The target was a pyrrolo-quinoline quinone repeat domain-containing protein from Streptomyces.

Target sequence: MDAASGGRRWQRSYGRDTWPTPAVGDGTVYLGSNGWYLWAVDAATGKERWKQETGAAHQSSPTVAEDTVYIGSEDMSLRAVNAATGEERCRLHTRGKVNSPPVVADGSVYVSSQDNFLHAVHT

Starting minibinder: SEKEIRLRVYKAAKNFLIELIEEGGDLSEEKAEKILKKMLDKLEEREGPSEILEEIIEEENVTEDQEENVFLLLAVIQALMEVIKNEAASQ

All structures and effects described here were predicted by computation and judged at the interface, not measured.

The first step changed binder Ala12 to Tyr and Glu68 to Trp, and showed a large loss of predicted affinity compared with the start. Ala12 had rested on target Thr45, and Glu68 had hydrogen-bonded to the backbone of target Asn34 and Gly35. The variant could not be placed reliably, so neither bulky ring could be singled out. The starting design remained the parent sequence.

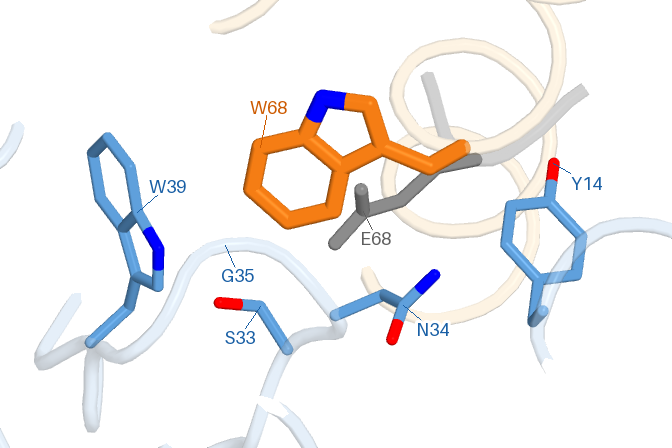
Binder Glu68 to Trp near target Ser33, Asn34 and Gly35, with the old side chain gray, the new one orange and the target's residues blue. Dashes in these pictures mark polar contacts in a single prediction; some don't hold up in repeat predictions, and the text doesn't count them.

Swapping Leu53 to Phe and Val76 to Leu in the binder produced tighter predicted binding. Position 53 moved from target Trp10 to Trp19. Val76 had only grazed target Leu31, whereas the longer leucine settled against target Val29 and Val41. Either swap could have improved the fit between nonpolar surfaces, and both were carried forward.

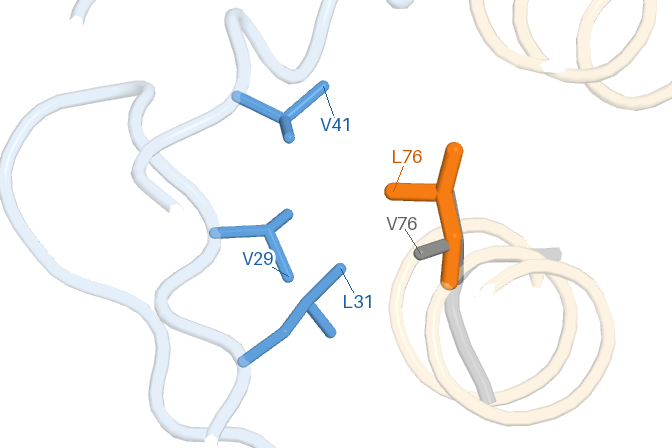
Binder Val76 to Leu beside target Val29, Leu31 and Val41.

The variant with Phe16 to Ser and Glu68 to Leu was built from this new parent sequence, and was modelled as the weaker binder. Phe16 had covered target Leu31, Trp39 and Val41, while serine offered only a hydrogen bond to the target's Gly46 backbone. Leu68 touched target Trp19 and Asn34 but gave up hydrogen bonds to Ser33 and Gly35. The binder also shifted, and either loss could have contributed. Neither swap was kept.

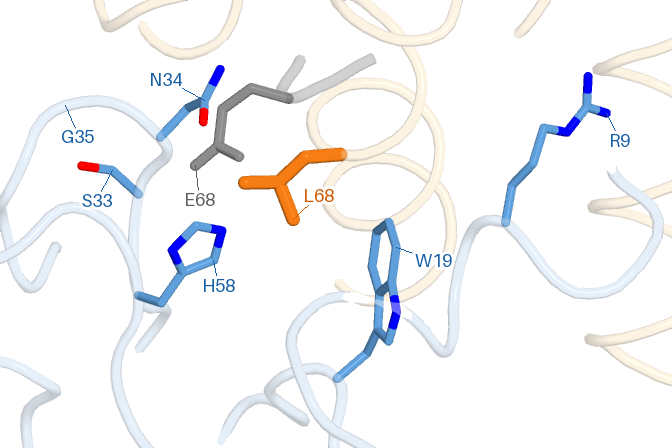
Binder Glu68 to Leu among target Trp19, Ser33, Asn34 and Gly35.

Compared with the parent sequence, the binder carrying Glu68 to His and Leu72 to Val showed a loss of predicted affinity and was dropped. His68 lay against target Trp10 and Gly35 without the glutamate's hydrogen bonds. The shorter Val72 hardly reached target Leu31, and binder Phe16 lost touch with that residue too, suggesting that both polar and nonpolar contacts suffered.

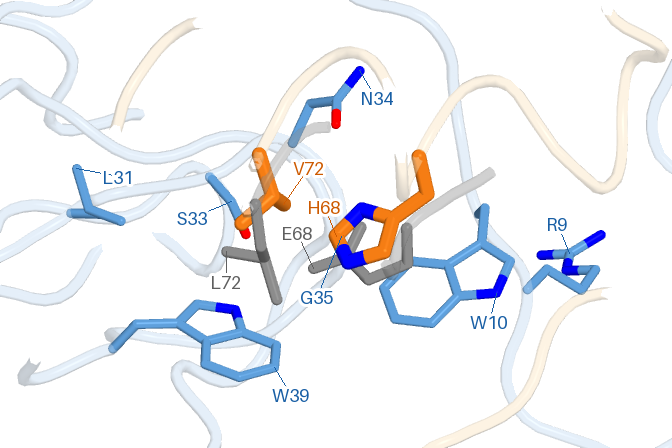
Binder Glu68 to His and Leu72 to Val, with target Trp10, Leu31, Ser33 and Gly35.

Changing binder Asp65 to Ser and Leu74 to Lys produced about equivalent predicted binding, and the parent sequence stood. Position 65 had no lasting contact in either form. Leu74 had touched target Trp19 and lysine did not, so that particular contact appeared dispensable.

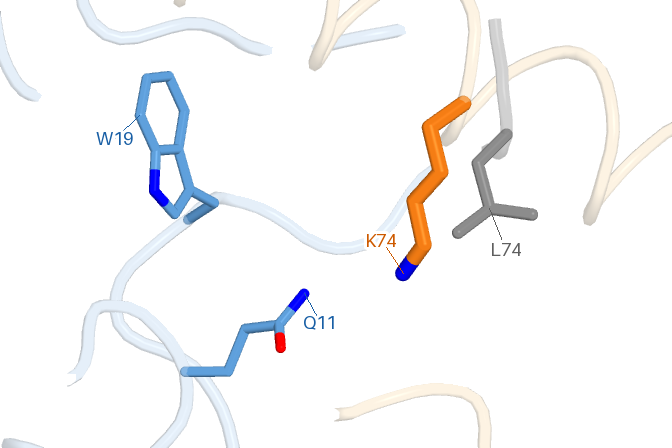
Binder Leu74 to Lys near target Gln11 and Trp19.

The next variant, with Pro49 to Leu and Phe71 to Tyr, was predicted to bind neither more strongly nor more weakly. Binder position 49 made no steady contact before or after. Phe71 had nestled against target Trp19, Pro20 and Ser33; tyrosine kept Trp19 and hydrogen-bonded to the Pro20 backbone. The new bond may only have offset the lost packing. Both swaps were left behind.

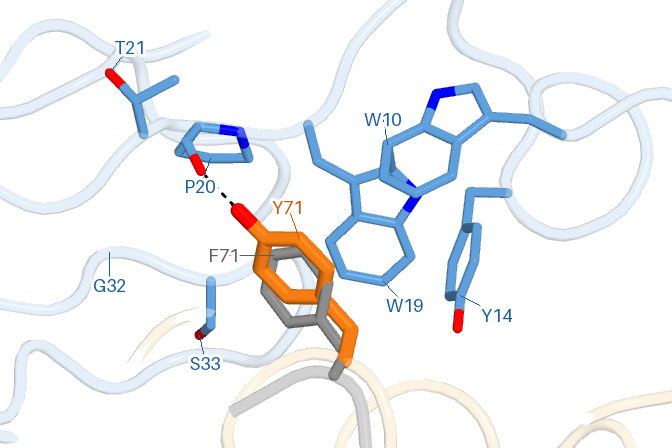
Binder Phe71 to Tyr beside target Trp19, Pro20 and Ser33.

Against the parent sequence, the binder carrying Glu4 to Arg and Ser50 to Tyr showed a gain in predicted affinity. Position 4 had no stable partner either way. Neither had Ser50, but the tyrosine reached target Gly15, Arg16 and Trp19. Binder Phe53 and Glu54 also picked up target Arg12, and binder Glu67 hydrogen-bonded to target Trp10. The broad new ring was the likelier cause, though it was not tested alone. Both swaps joined the parent sequence.

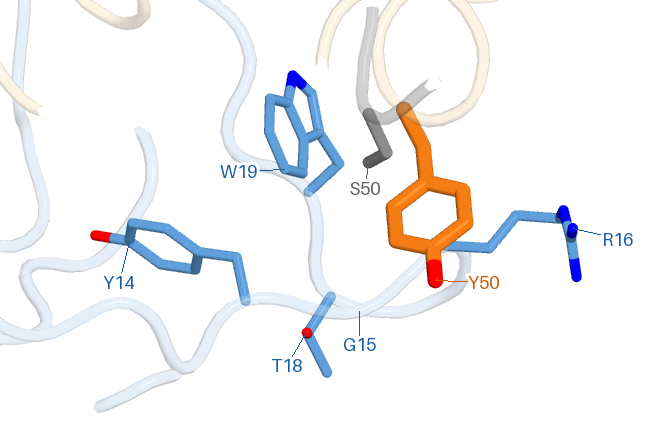
Binder Ser50 to Tyr with target Gly15, Arg16 and Trp19.

Phe53 to Arg and Leu80 to Tyr in the binder produced much looser predicted binding and were discarded. Phe53 had leaned on target Arg12 and Trp19, whereas arginine merely brushed Ser13 and Trp19. Binder Pro49 and Tyr50 lost that tryptophan as well. Tyr80 kept leucine's contact with target Ala43, added Val29 and Gly46, and hydrogen-bonded to the Asp42 and Gly46 backbone. Those additions may have been outweighed by the losses around Trp19, or the larger ring may itself have fitted poorly.

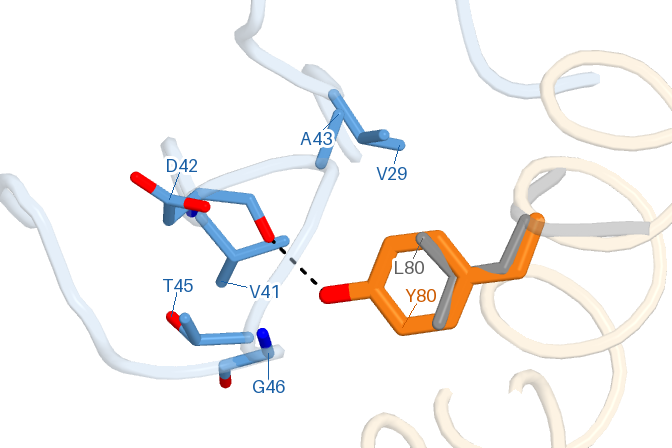
Binder Leu80 to Tyr among target Val29, Asp42, Ala43 and Gly46.

Built from the same parent sequence, the variant with Ala12 to Leu and Phe16 to Glu was computed to be a far weaker binder and was set aside. No dependable bound arrangement emerged. Binder Phe16 had sat on target Leu31, Trp39 and Val41, a greasy patch where burying a charge would probably be costly. The larger residue beside target Thr45 could also have played a part.

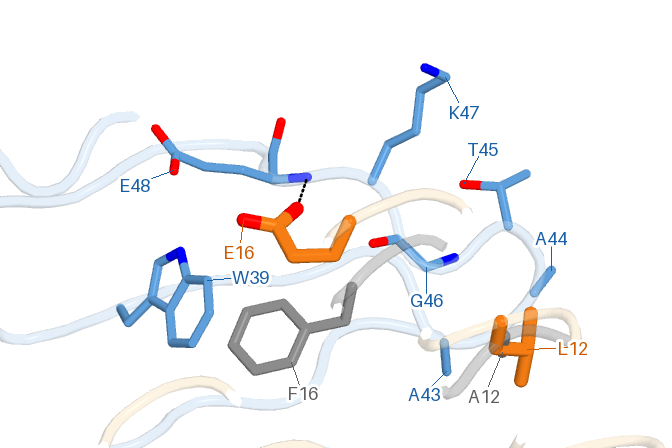
Binder Phe16 to Glu and Ala12 to Leu near target Trp39, Thr45 and Gly46.

With Ala12 to Tyr and Ile57 to Trp, the binder showed essentially no change in predicted affinity. Tyr12 kept the contact with target Thr45 and added packing and a backbone hydrogen bond at Ala44. Trp57 lay against target Trp10 and Arg12, where isoleucine had scarcely met Arg12. The extra contacts brought no clear benefit and neither swap was kept. Still, tyrosine could fit at position 12 here, which cast some suspicion on binder Trp68 in the first step.

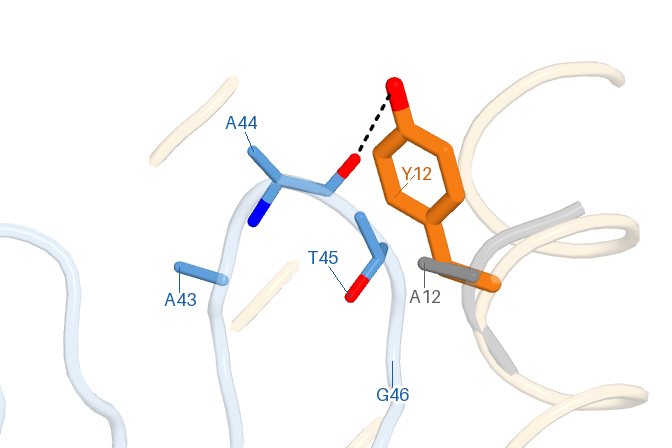
Binder Ala12 to Tyr beside target Ala44 and Thr45.

Swapping binder Glu51 to His and Glu64 to Asp produced roughly equivalent modelled binding, leaving the parent sequence as it was. His51 lost a salt bridge to target Arg16, and the shorter Asp64 lost one to target Arg8. Such charge pairs often contribute little when water competes for them, which may have been the case here.

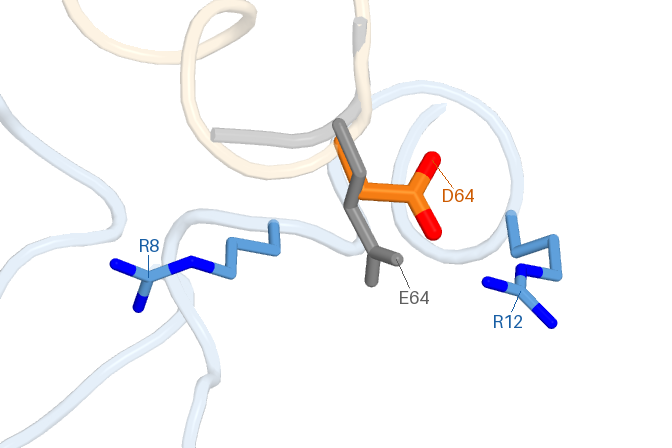
Binder Glu64 to Asp with target Arg8 and Arg12.

The variant with Leu76 to Trp and Ala79 to Asp was predicted to be a much weaker binder than the parent sequence, and went no further. Leu76 had fitted against target Val29 and Val41, and Ala79 against target Pro22 and Val29. The new complex was too uncertain to read, but a very large ring and a charge were both plausible misfits for this close, nonpolar surface.

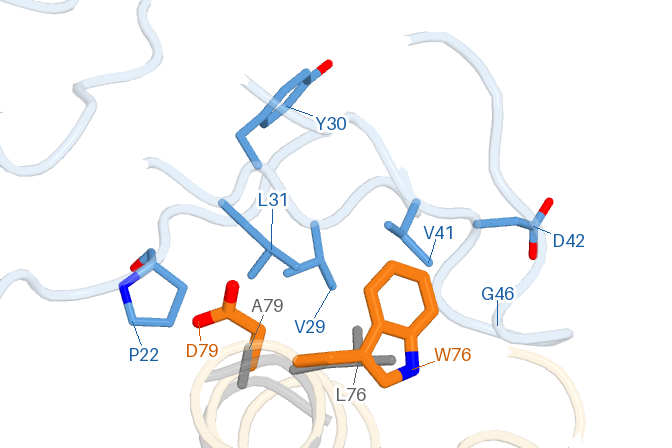
Binder Ala79 to Asp and Leu76 to Trp, overlaid on the parent's pose near target Pro22, Val29 and Val41.

The binder carrying Glu67 to Met and Leu76 to Asn showed a large drop in predicted affinity and was not kept. It had no trustworthy placement on the target. Methionine could not reproduce Glu67's hydrogen bond to target Trp10 or its salt bridge to Arg12, while asparagine would present a polar amide to target Val29 and Val41. Either change might have mattered.

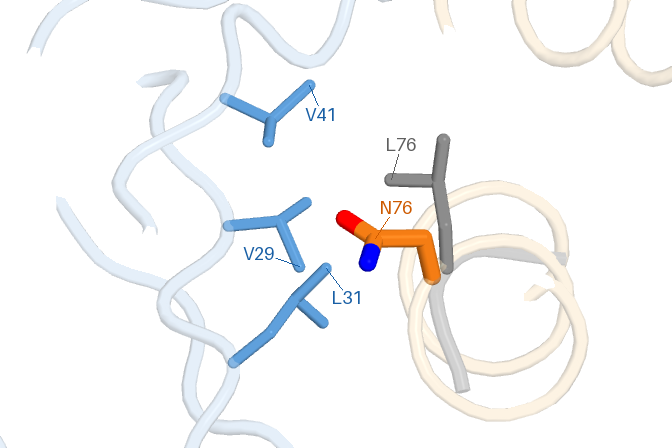
Binder Leu76 to Asn, overlaid on the parent's pose beside target Val29, Leu31 and Val41.

Ala12 to Lys and Glu67 to Asp in the binder produced far looser predicted binding, so the parent sequence was retained. The swaps put a long, charged chain next to target Thr45 and shortened the acid that had reached target Trp10 and Arg12. Without a reliable model of the complex, the contacts could not explain the size of the loss.

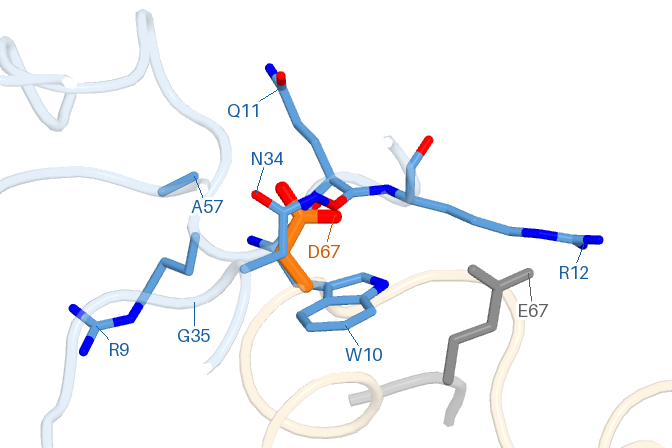
Binder Glu67 to Asp near target Trp10 and Arg12.

The variant with Glu19 to Ser and Glu67 to Leu was modelled as neither stronger nor weaker, and was not adopted. Binder Glu19 had touched target Lys47 and bonded to the Glu48 backbone, at the price of sitting near Glu48's like charge; serine touched target Trp39 instead. Leu67 rested on target Trp10 and Tyr14. The polar bonds of Glu67 thus seemed replaceable, making Asn76 the likelier problem in its earlier pairing with Met67.

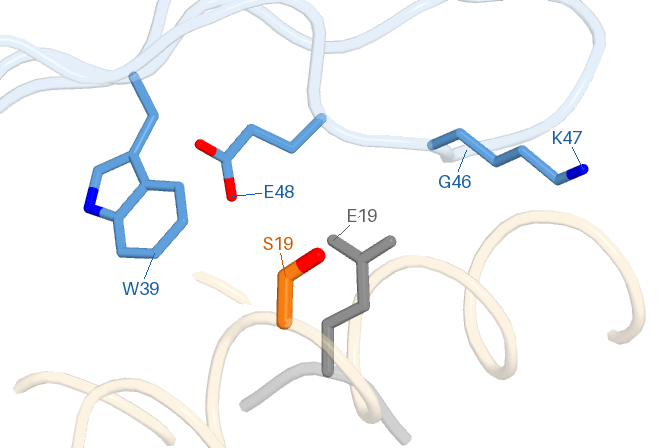
Binder Glu19 to Ser with target Trp39, Lys47 and Glu48.

In comparison to the parent sequence, the binder with Tyr50 to Leu and Ala75 to Val showed no real change in computed affinity. Leu50 exchanged target Gly15 and Arg16 for Trp10 while holding on to Trp19. Ala75 had only skimmed target Pro22 and Leu31, and valine made fuller contact with Leu31 and reached Trp19. Gains and losses may have balanced, and neither swap was retained.

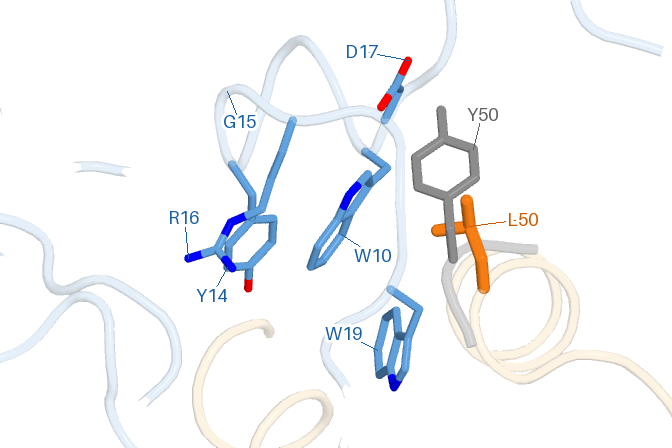
Binder Tyr50 to Leu among target Trp10, Gly15, Arg16 and Trp19.

Changing binder Ala12 to Phe and Phe53 to Leu produced much looser predicted binding, and both swaps were rejected. The variant found no convincing position on the target. Removing the ring that had met target Arg12 and Trp19 may have hurt, as may adding one beside target Thr45. Yet the starting design had leucine at 53, and tyrosine had been tolerated at 12, so the cause stayed unclear.

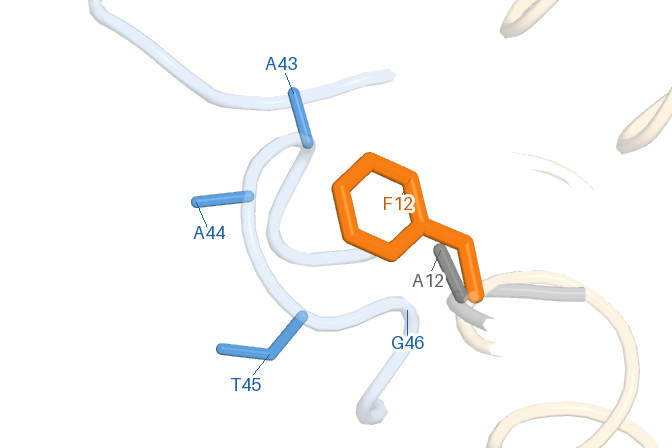
Binder Ala12 to Phe beside target Ala44, Thr45 and Gly46.

The variant with Tyr50 to Asp and Leu80 to Val was expected to bind about as well as the parent sequence, which stayed in place. Val80 preserved the contact with target Ala43. Asp50 lost the tyrosine's hold on target Gly15, Arg16 and Trp19, while binder Glu23 gained packing against target Trp39 and Lys51. That may have compensated, but the result cautioned against treating Tyr50 as essential.

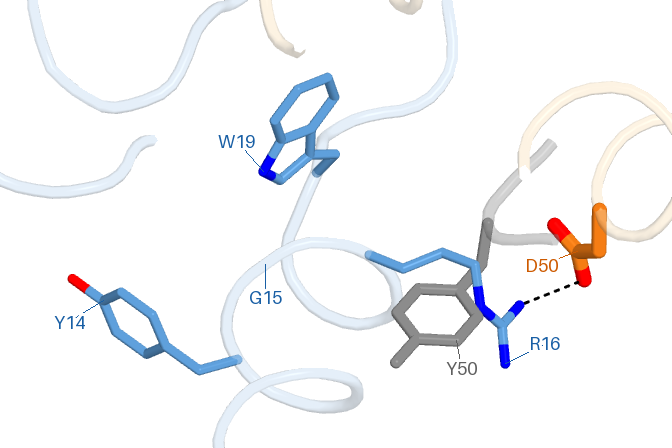
Binder Tyr50 to Asp near target Gly15, Arg16 and Trp19.

The binder carrying Glu67 to Lys and Ala75 to Gln showed a gain in predicted affinity over the parent sequence. Where alanine had made only glancing contact, Gln75 hydrogen-bonded to target Trp19 and the Pro20 backbone. Lys67 stayed against target Trp10 without the glutamate's polar bonds, and binder Phe53 traded target Arg12 for Trp10. An amide long enough to reach those polar partners was an appealing explanation, though the swaps were not separated. Both were kept.

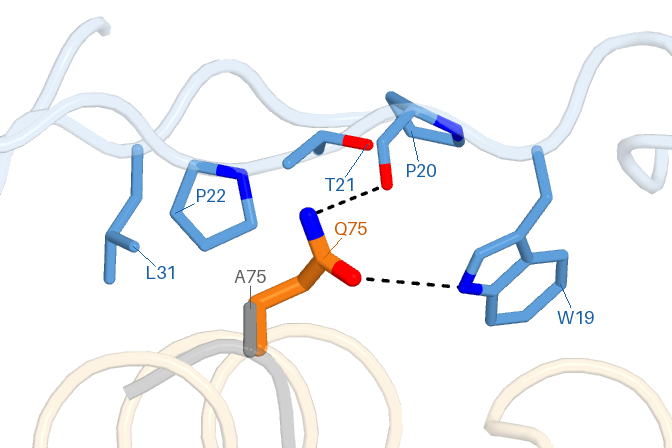
Binder Ala75 to Gln with target Trp19, Pro20, Pro22 and Leu31.

That variant was the best design overall, with a confidently modelled interface and far better predicted binding than the start. It combined Glu4 to Arg, Ser50 to Tyr, Leu53 to Phe, Glu67 to Lys, Ala75 to Gln and Val76 to Leu.

Final sequence: SEKRIRLRVYKAAKNFLIELIEEGGDLSEEKAEKILKKMLDKLEEREGPYEIFEEIIEEENVTEDQKENVFLLLQLIQALMEVIKNEAASQ

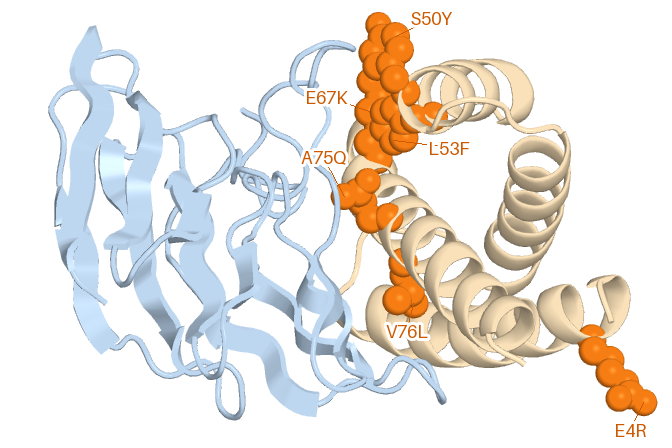
The whole final complex, with the target pale blue, the binder pale orange and the side chains that differ from the start as orange spheres.

Although paired swaps left individual roles uncertain, the predictions favored a binder that covered the target's Val29, Leu31, Trp39 and Val41 with well-sized nonpolar side chains: phenylalanine at 16, leucines at 72 and 76, and a small alanine at 79. Around target Trp10 and Trp19, they favored aromatic rings at binder positions 53 and 71. They also favored polar groups able to reach the target's backbone, with binder Glu68 bonding to target Gly35 as well as Ser33, and binder Gln75 to target Pro20 as well as Trp19.

Binder positions 50 and 67 accepted quite different residues, and the salt bridges from 51 and 64 seemed optional. The changes to avoid, going by the predictions, were polar residues at 16 or 76, a shorter chain at 72, and the loss of Phe53 or Glu68. Large rings at 76 or 80 and a charge at 79 were also suspect, and alanine was the safest choice at 12.